Substitutions in a minibinder against a bacterial ABM domain-containing protein

The starting design was an 85-residue minibinder that laid several strands, their adjoining loops and a helix against a largely helical face of the target, a bacterial ABM domain-containing protein. All structures and outcomes here came from prediction, so effects on binding are presumably fair estimates, but none was measured.

Target sequence: MEITNSGTILFRNTMRITDGRLDGFRHAIARAVAFAQENGPQLMVEVFVDEERMLAYSFQLYRDSDSIRTHWRLSDPYIREVMEHCTVQHFEVFGHPDADIVAALKTPDGGSFPFSVSPRLAGFNRFEKPGES

Starting design: MKLTLLKDKDYPDPKPKAATLDDDGKIYAAIDDVSIDSPLKAIDEDGDVYAVYKDEDGEYRAIFTPYSIYKYLKEKYGFEPVEDD

Predicted complex (target, then binder):
């Protein structure tokens, strides 16, 4: 019996934290994650920091493109607050996002920086697998 | 809802300065005079940014763009609203 999650989409956002802004960044991220936990559609949100390099990595797993659309509209005030303390270094999308999602992320340089999309090769997750206990 | 087109330093100055977005995300007005080869963006009265794209039926549509992408565009390319004369 085959179990598939072929519709899920993973985001990896690499952020460079602005010098002197580490504490503000931590606060903004904590607020954004708390909001997403209570209100957002993501299956997973994990944010990690490398303080020596002043880099942060946000991983967000979405069920589908509709979930992304919902999150963006709902969370944008919190995204704006986070962006006061950092810049995007890379924005990586893994999976098969709908064309409008790709258009929203497109930049004049064709996504060579900071945007890319990598199609799914293989994988699974256990978040919404029916019948598992 | 009314959208104001954004231009950057390397994008031809769009002739239409505003467009109307319906509830289905379809764009009306003079947007058709703008090249679709570029990553065209627009902004509404509340400061929310949208990507303008052409769907598979050839109709122009808009989708909400996260602020992180708009900030990047503004800082790197200078995306600014098209001014009314």
């Amino acid at each position: 019996m085959e179990i598939t999650n072929s519709g899920t989409i993973l985001f990896r956002n690499t952020m460079r934290i602005t010098d002197g802004r580490l504490d503000g960044f931590r606060h903004a991220i904590a607020r954004a994650v708390a909001f997403a936990q209570e209100n957002g559609p993501q299956l997973m949100v994990e944010v990690f920091v490398d303080e020596e390099r002043m880099l942060a990595y946000s991983f967000q797993l979405y069920r589908d493109s509709d979930s992304i659309r919902t999150h963006w509209r709902l969370s944008d005030p919190y995204i704006r607050e986070v962006m006061e303390h950092c810049t995007v270094q890379h924005f990586e999308v893994f999976g098969h996002p709908d064309a409008d999602i790709v258009a929203a992320l497109k930049t004049p340089d064709g996504g060579s920086f900071p945007f890319s999309v990598s199609p799914r090769l293989a994988g699974f997750n256990r978040f919404e697998k029916p019948g598992e206990s | 809802m009314k959208l104001t087109l954004l231009k950057d330093k390397d994008y031809p100055d769009p002739k239409p300065k505003a467009a109307t977005l319906d509830d289905d995300g379809k764009i009306y007005a003079a947007i058709d005079d703008v090249s679709i080869d570029s990553p065209l963006k627009a902004i509404d009265e509340d400061g929310d940014v949208y990507a303008v794209y052409k769907d598979e039926d050839g109709e122009y549509r808009a989708i909400f763009t996260p602020y992180s992408i708009y900030k990047y565009l503004k800082e790197k390319y200078g995306f600014e609203p098209v001014e009314d004369d």

From the binder's strands, Ile63 rested against target Arg69, Asp100, Ile101 and Ala104, and Phe64 against target Trp72, Arg73 and Asp76. The binder's helix ran from Tyr67, beside target Arg80 and Met83, to Tyr72 and Leu73, which met target Phe113 and Thr107, respectively. Each candidate was made from the current lead, initially this design, and compared with it.

1. Changing isoleucine 63 to glutamate, phenylalanine 64 to aspartate and threonine 65 to methionine put the candidate far behind in the prediction. No reliable pose emerged. Hydrophobic strand residues had been exchanged for acids beside target Asp100 and Asp76, plausibly adding repulsion while removing nonpolar contact.

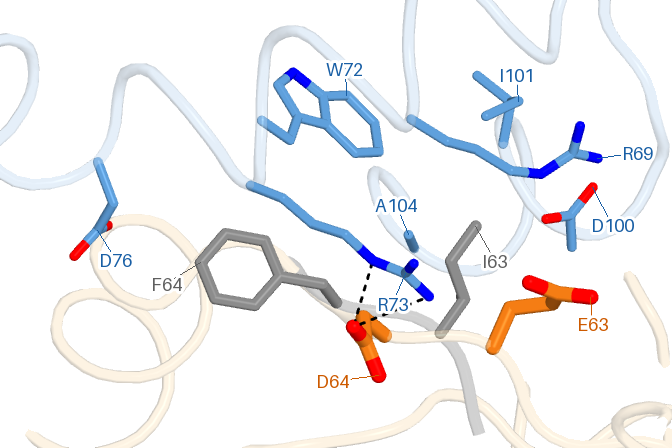
Isoleucine 63 to glutamate and phenylalanine 64 to aspartate near target Trp72, Asp76 and Asp100, with old side chains gray, new ones orange and target residues blue. Each close-up shows one of several predicted models, with close polar atoms joined by dashes; the description keeps to bonds found in a majority of the models.

2. With lysine 41 to proline, threonine 65 to valine and tyrosine 67 to histidine, the candidate came out ahead in the prediction. Pro41 traded the lysine's hydrogen bonds to the target backbone for contact with Thr107. Val65 settled against target Ala104, which threonine had only grazed. His67 kept the backbone hydrogen bond to target Asp76 and added one from its side chain. Better nonpolar fit and this polar pairing may both have helped, and all three substitutions entered the current lead.

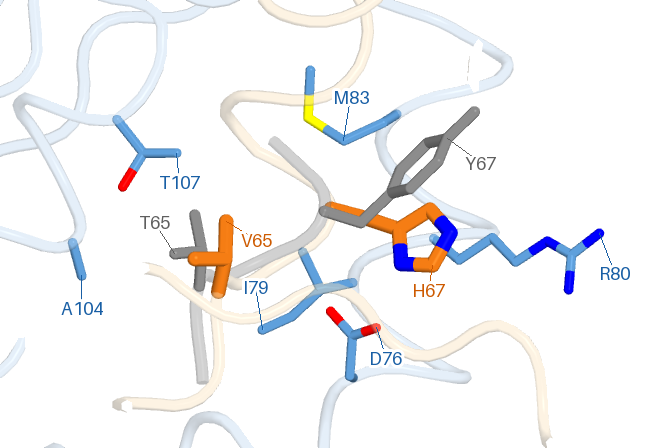
Tyrosine 67 to histidine and threonine 65 to valine, with target Asp76, Ile79, Arg80 and Ala104.

3. A candidate carrying isoleucine 36 to serine, proline 41 to phenylalanine and tyrosine 72 to histidine fell far behind in the prediction. Its placement was uncertain. Binder Tyr72 had hydrogen-bonded to the backbone of target Val88 while lying against Pro108 and Phe113, and the shorter histidine might not have managed both.

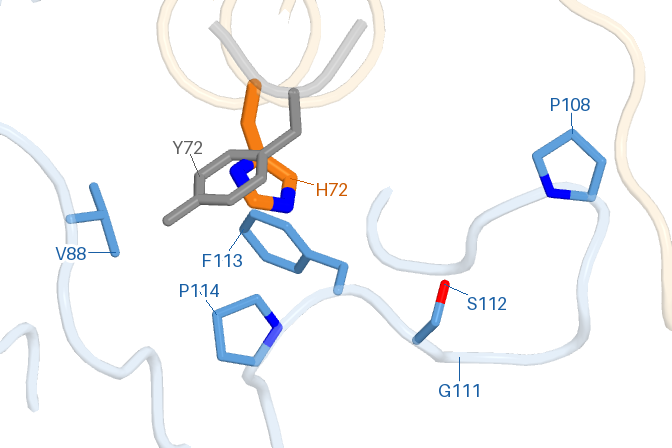
Tyrosine 72 to histidine, with target Val88, Pro108 and Phe113.

4. Isoleucine 36 to leucine, aspartate 37 to glutamate, proline 41 to tyrosine and isoleucine 63 to arginine together came out far behind in the prediction. The model could not place the binder with confidence. Glutamate preserved the charge that had paired with target Lys106, so likelier causes were the bulky tyrosine by target Thr107 or the long, charged arginine by target Ile101 and Ala104.

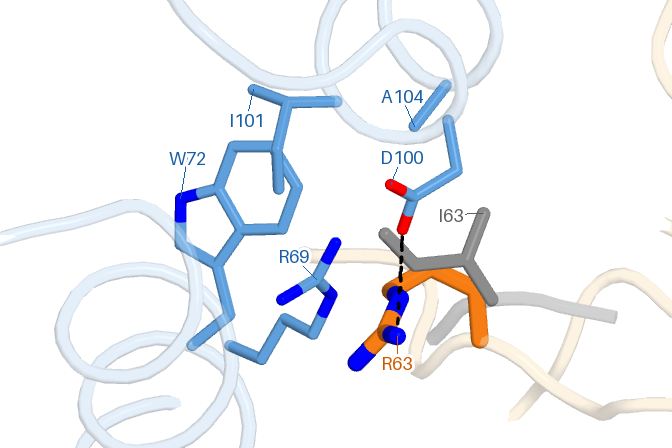
Isoleucine 63 to arginine, with target Asp100, Ile101 and Ala104.

5. The prediction placed aspartate 37 to asparagine, proline 39 to valine, isoleucine 63 to valine and histidine 67 to arginine far behind the current lead. Asn37 lost the salt bridge to target Lys106, and Val63 no longer reached target Ile101. Arg67 gave up the hydrogen bonds to target Asp76 and brought positive charge close to Arg80. These changes apparently outweighed Val39's added contact with target Thr107.

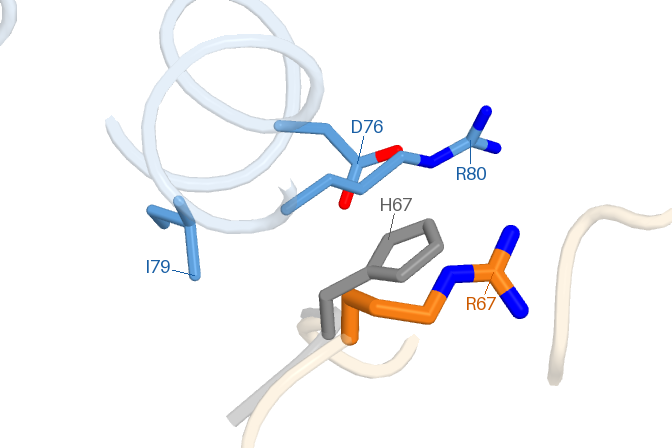
Histidine 67 to arginine, with target Asp76, Ile79 and Arg80.

6. Combining tyrosine 50 to arginine, isoleucine 69 to valine, lysine 71 to glutamate and leucine 73 to glutamate left the candidate far behind in the prediction. It had no dependable pose. Tyr50 had hydrogen-bonded to target Arg73, which another arginine might repel. In the binder's helix, shortening Ile69 and charging Leu73 probably spoiled the nonpolar fit around target Pro108.

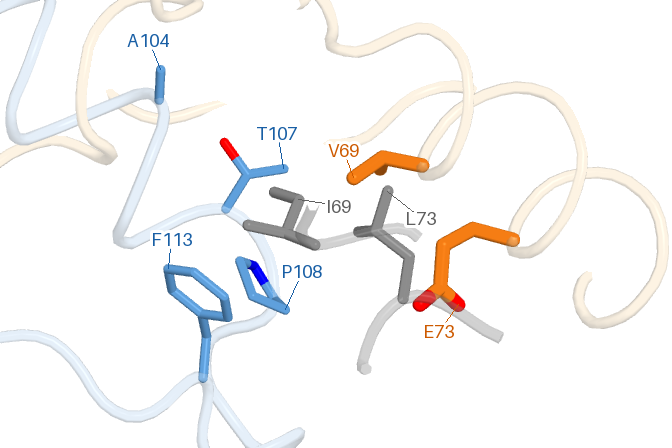
Isoleucine 69 to valine and leucine 73 to glutamate, laid onto the earlier design's pose beside target Thr107, Pro108 and Phe113.

7. Aspartate 8 to asparagine, alanine 18 to serine, isoleucine 36 to serine and tyrosine 70 to arginine brought the candidate out ahead in the prediction. Positions 8, 18 and 70 made no persistent target contact before or after, and Ser36 lost the isoleucine's contact with target Ala99, merely brushing Lys106. Binder Ile69 newly met target Trp72, but the contacts did not clearly explain the gain. All four substitutions were carried into the current lead.

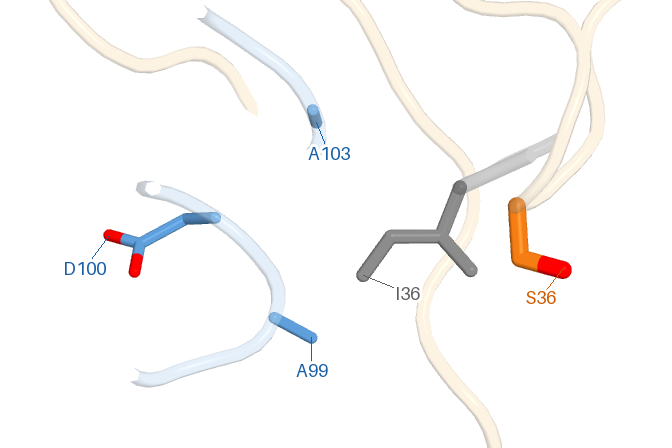
Isoleucine 36 to serine, with target Ala99, Asp100 and Ala103.

8. With serine 36 to tyrosine, phenylalanine 64 to glutamine, lysine 71 to tryptophan and leucine 73 to methionine, the candidate finished far behind in the prediction. Tyr36 reached target Ala99, but Gln64 only skimmed the patch around target Trp72 that phenylalanine had covered. Trp71 lacked the lysine's hydrogen bonds to the backbone of target Met83 and Cys86, and Met73 lost target Pro108. Any of these losses could have contributed.

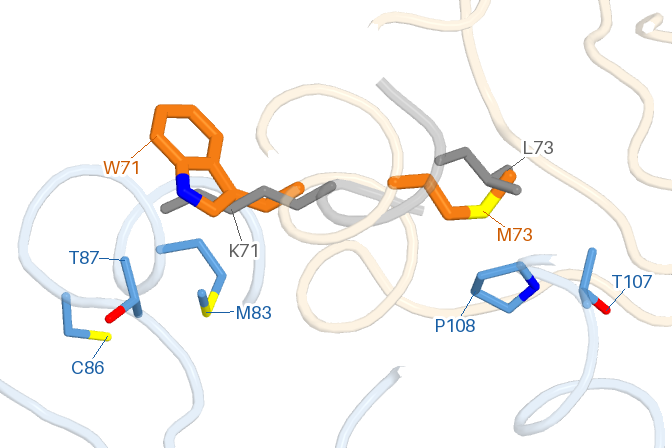
Lysine 71 to tryptophan and leucine 73 to methionine, with target Met83, Cys86, Thr107 and Pro108.

9. Far behind in the prediction came the combination of alanine 51 to valine, tyrosine 53 to glutamine and tyrosine 72 to phenylalanine. No trustworthy arrangement was found. Phe72 lacked the hydroxyl that had bonded to the backbone of target Val88, and Gln53 removed a ring lying against target Asp100 and Ala103. Valine may also have crowded target Thr107.

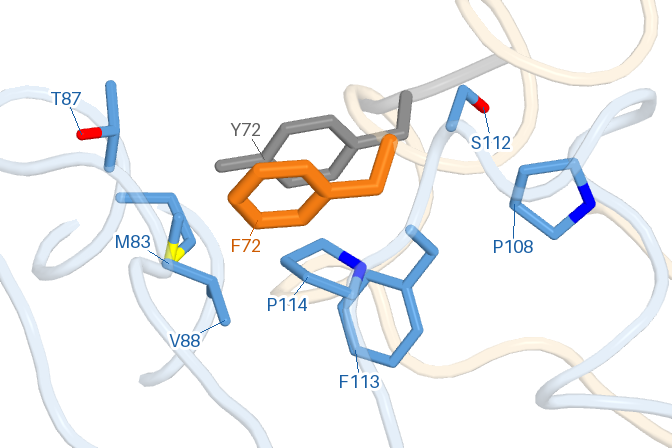
Tyrosine 72 to phenylalanine, laid onto the earlier design's pose beside target Val88, Pro108 and Phe113.

10. Proline 66 to histidine, isoleucine 69 to glycine, lysine 71 to phenylalanine and tyrosine 72 to leucine sent the candidate far behind in the prediction. The pose was unresolved. Binder Ile69 had nestled among target Trp72, Ala104, Leu105, Pro108 and Phe113, and glycine would be expected to empty that space and loosen the helix. The side-chain hydrogen-bond donors at binder positions 71 and 72 were also gone.

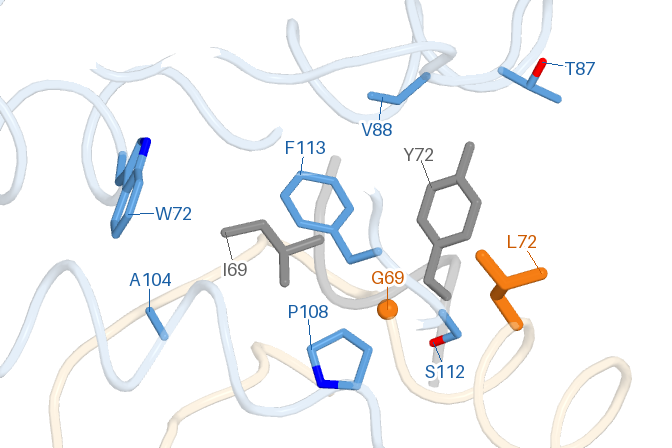
Tyrosine 72 to leucine and isoleucine 69 to glycine, laid onto the earlier design's pose beside target Trp72, Val88 and Phe113.

11. The candidate with proline 16 to glycine, leucine 40 to alanine, valine 65 to serine and histidine 67 to tyrosine trailed far behind in the prediction. It could not be positioned reliably. Pro16 and Leu40 had made little or no target contact, whereas Val65 had lain against target Ala104 and His67 had bonded to Asp76, making those the more evident losses.

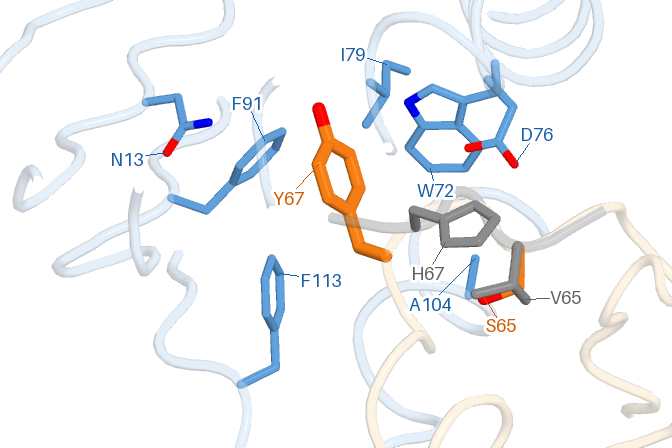
Histidine 67 to tyrosine and valine 65 to serine, laid onto the earlier design's pose beside target Asp76, Ile79 and Ala104.

12. After proline 41 to phenylalanine, valine 65 to leucine and lysine 74 to leucine, the candidate came out behind in the prediction. Phe41 met target Pro108 in place of Thr107, Leu65 stayed against target Ala104, and position 74 remained off the interface. Binder Ala51 lost target Thr107 and Ile69 lost Ala104, suggesting that the larger side chains displaced their neighbors.

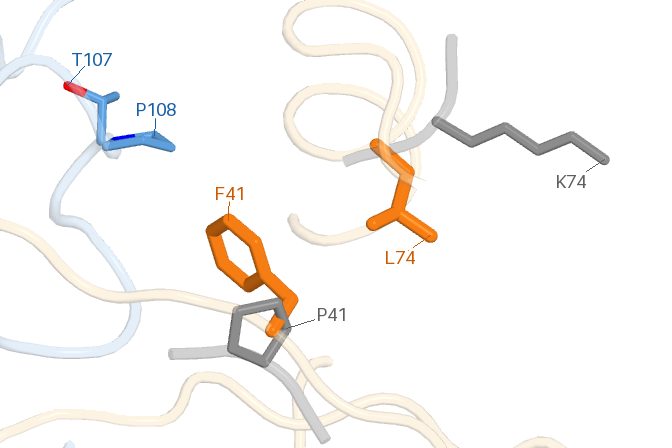
Proline 41 to phenylalanine and lysine 74 to leucine, with target Thr107 and Pro108.

13. Aspartate 10 to leucine, alanine 51 to threonine and histidine 67 to tyrosine ended far behind in the prediction. Leu10 removed a like-charge pairing with target Asp109, and Thr51 met target Ala104 instead of Thr107. Tyr67 kept the backbone bond to target Asp76 but lost the side-chain bond and the contact with Ile79, again suggesting that histidine suited this site better.

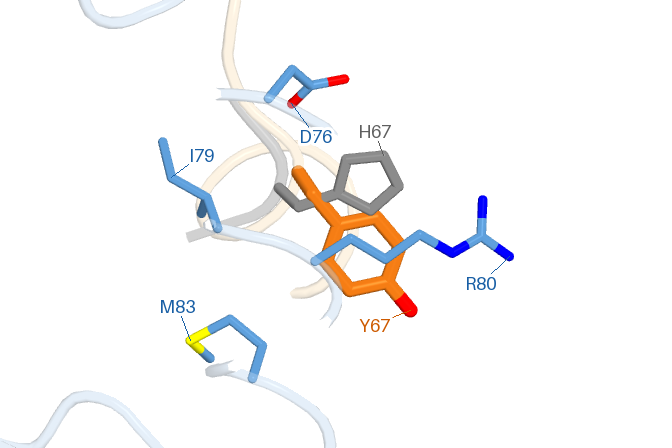
Histidine 67 to tyrosine, with target Asp76, Ile79, Arg80 and Met83.

14. The prediction put leucine 40 to asparagine, valine 65 to isoleucine and leucine 73 to asparagine far behind. The binder shifted, with Ile65 moving from target Ala104 to Thr107 and Asn73 leaving the interface. Asn40, like leucine, only brushed target Thr107. Losing the nonpolar contact of binder Leu73 with target Thr107 and Pro108 may have let the helix slide.

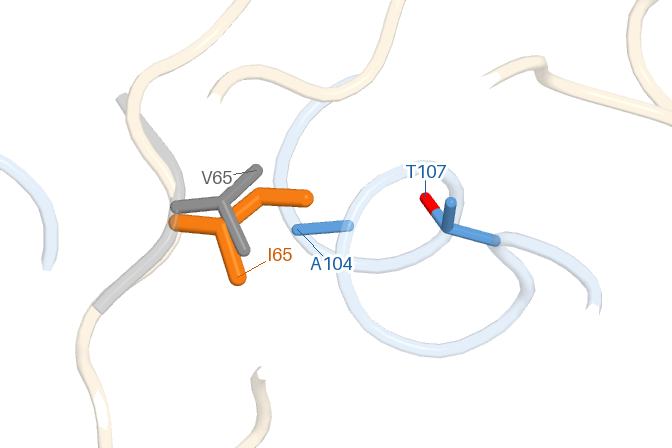
Valine 65 to isoleucine, with target Ala104 and Thr107.

15. With alanine 51 to arginine, phenylalanine 64 to tyrosine and tyrosine 72 to alanine, the candidate landed far behind in the prediction. Arg51 gained hydrogen bonds to the backbone of target Ala104 and Lys106, and Tyr64 gained one to target Asp76. Ala72, however, lost target Val88, Pro108 and Ser112. The new bonds apparently did not compensate for the missing tyrosine or for crowding at position 51.

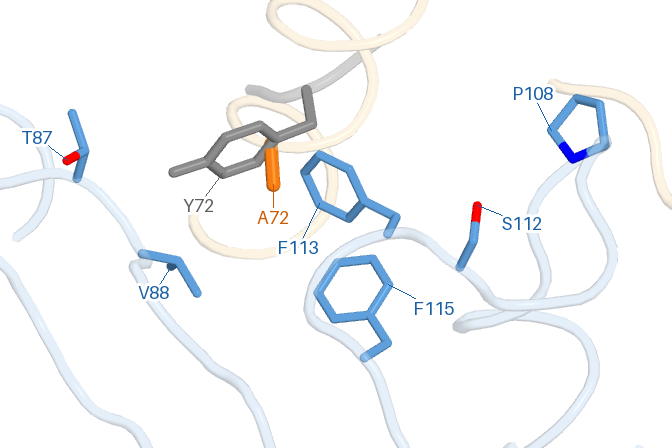
Tyrosine 72 to alanine, with target Val88, Pro108, Ser112 and Phe113.

16. Phenylalanine 64 to leucine, lysine 76 to arginine and tyrosine 77 to leucine came out far behind in the prediction. Position 76 stayed clear of the target, and Leu77 gained contact with target Pro108. Leu64 only grazed target Trp72, and binder Tyr50 lost its hydrogen bond to target Arg73. Position 64 seemed to need a broad ring as well as hydrophobicity.

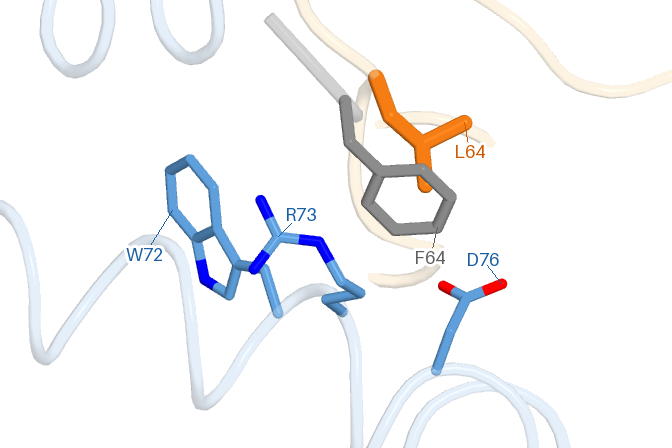
Phenylalanine 64 to leucine, with target Trp72, Arg73 and Asp76.

17. Isoleucine 63 to tyrosine, phenylalanine 64 to aspartate and leucine 73 to threonine left the candidate far behind in the prediction. In a shifted pose, Tyr63 reached target Trp72 and Ala104 but lost Ile101, while Asp64 and Thr73 made no lasting target contact. Removing hydrophobic anchors from both strand and helix probably allowed the movement.

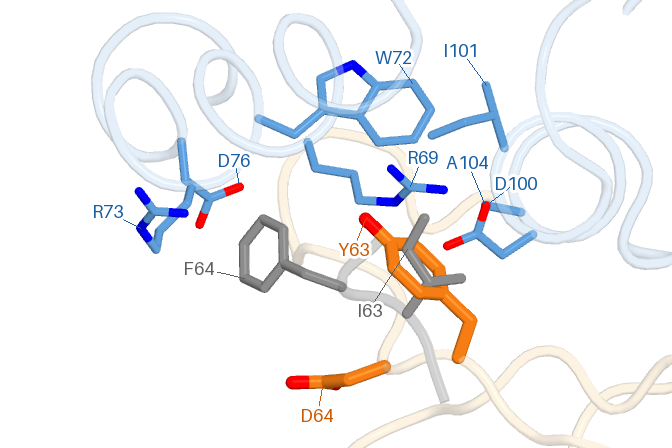
Isoleucine 63 to tyrosine and phenylalanine 64 to aspartate, with target Trp72, Asp76, Asp100 and Ile101.

The best design was candidate 7, which also carried the substitutions of candidate 2. It came out far ahead of the starting design in the prediction, with a confidently modelled interface.

Final design: MKLTLLKNKDYPDPKPKSATLDDDGKIYAAIDDVSSDSPLPAIDEDGDVYAVYKDEDGEYRAIFVPHSIRKYLKEKYGFEPVEDD

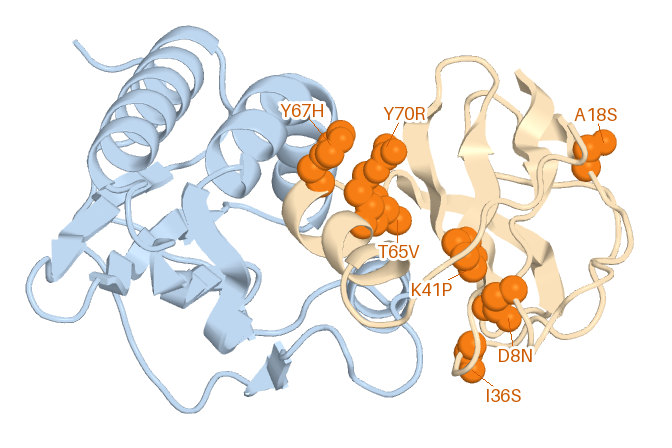
The whole final complex, with the target pale blue, the binder pale orange and side chains that differ from the start as orange spheres.

Because substitutions were always combined, preferences at single positions remained inferences. The predictions favored a hydrophobic center made of binder Ile63 against target Ile101, an aromatic ring at 64 across target Trp72, Arg73 and Asp76, and binder Ile69 and Leu73 around target Pro108. Near target Ala104 and Thr107 they favored compact side chains, namely Pro41, Ala51 and Val65.

The favored polar partners were binder His67 for target Asp76, Asp37 for target Lys106, Tyr50 for target Arg73, and Lys71 for the backbone of target Met83 and Cys86. Binder Tyr72 supplied both a ring for target Pro108 and Phe113 and a hydroxyl for the Val88 backbone. The predictions argued against charged or small polar residues in the hydrophobic center, extra bulk near target Ala104 and Thr107, a positive charge beside target Arg80, and giving up either the ring or the hydroxyl of binder Tyr72.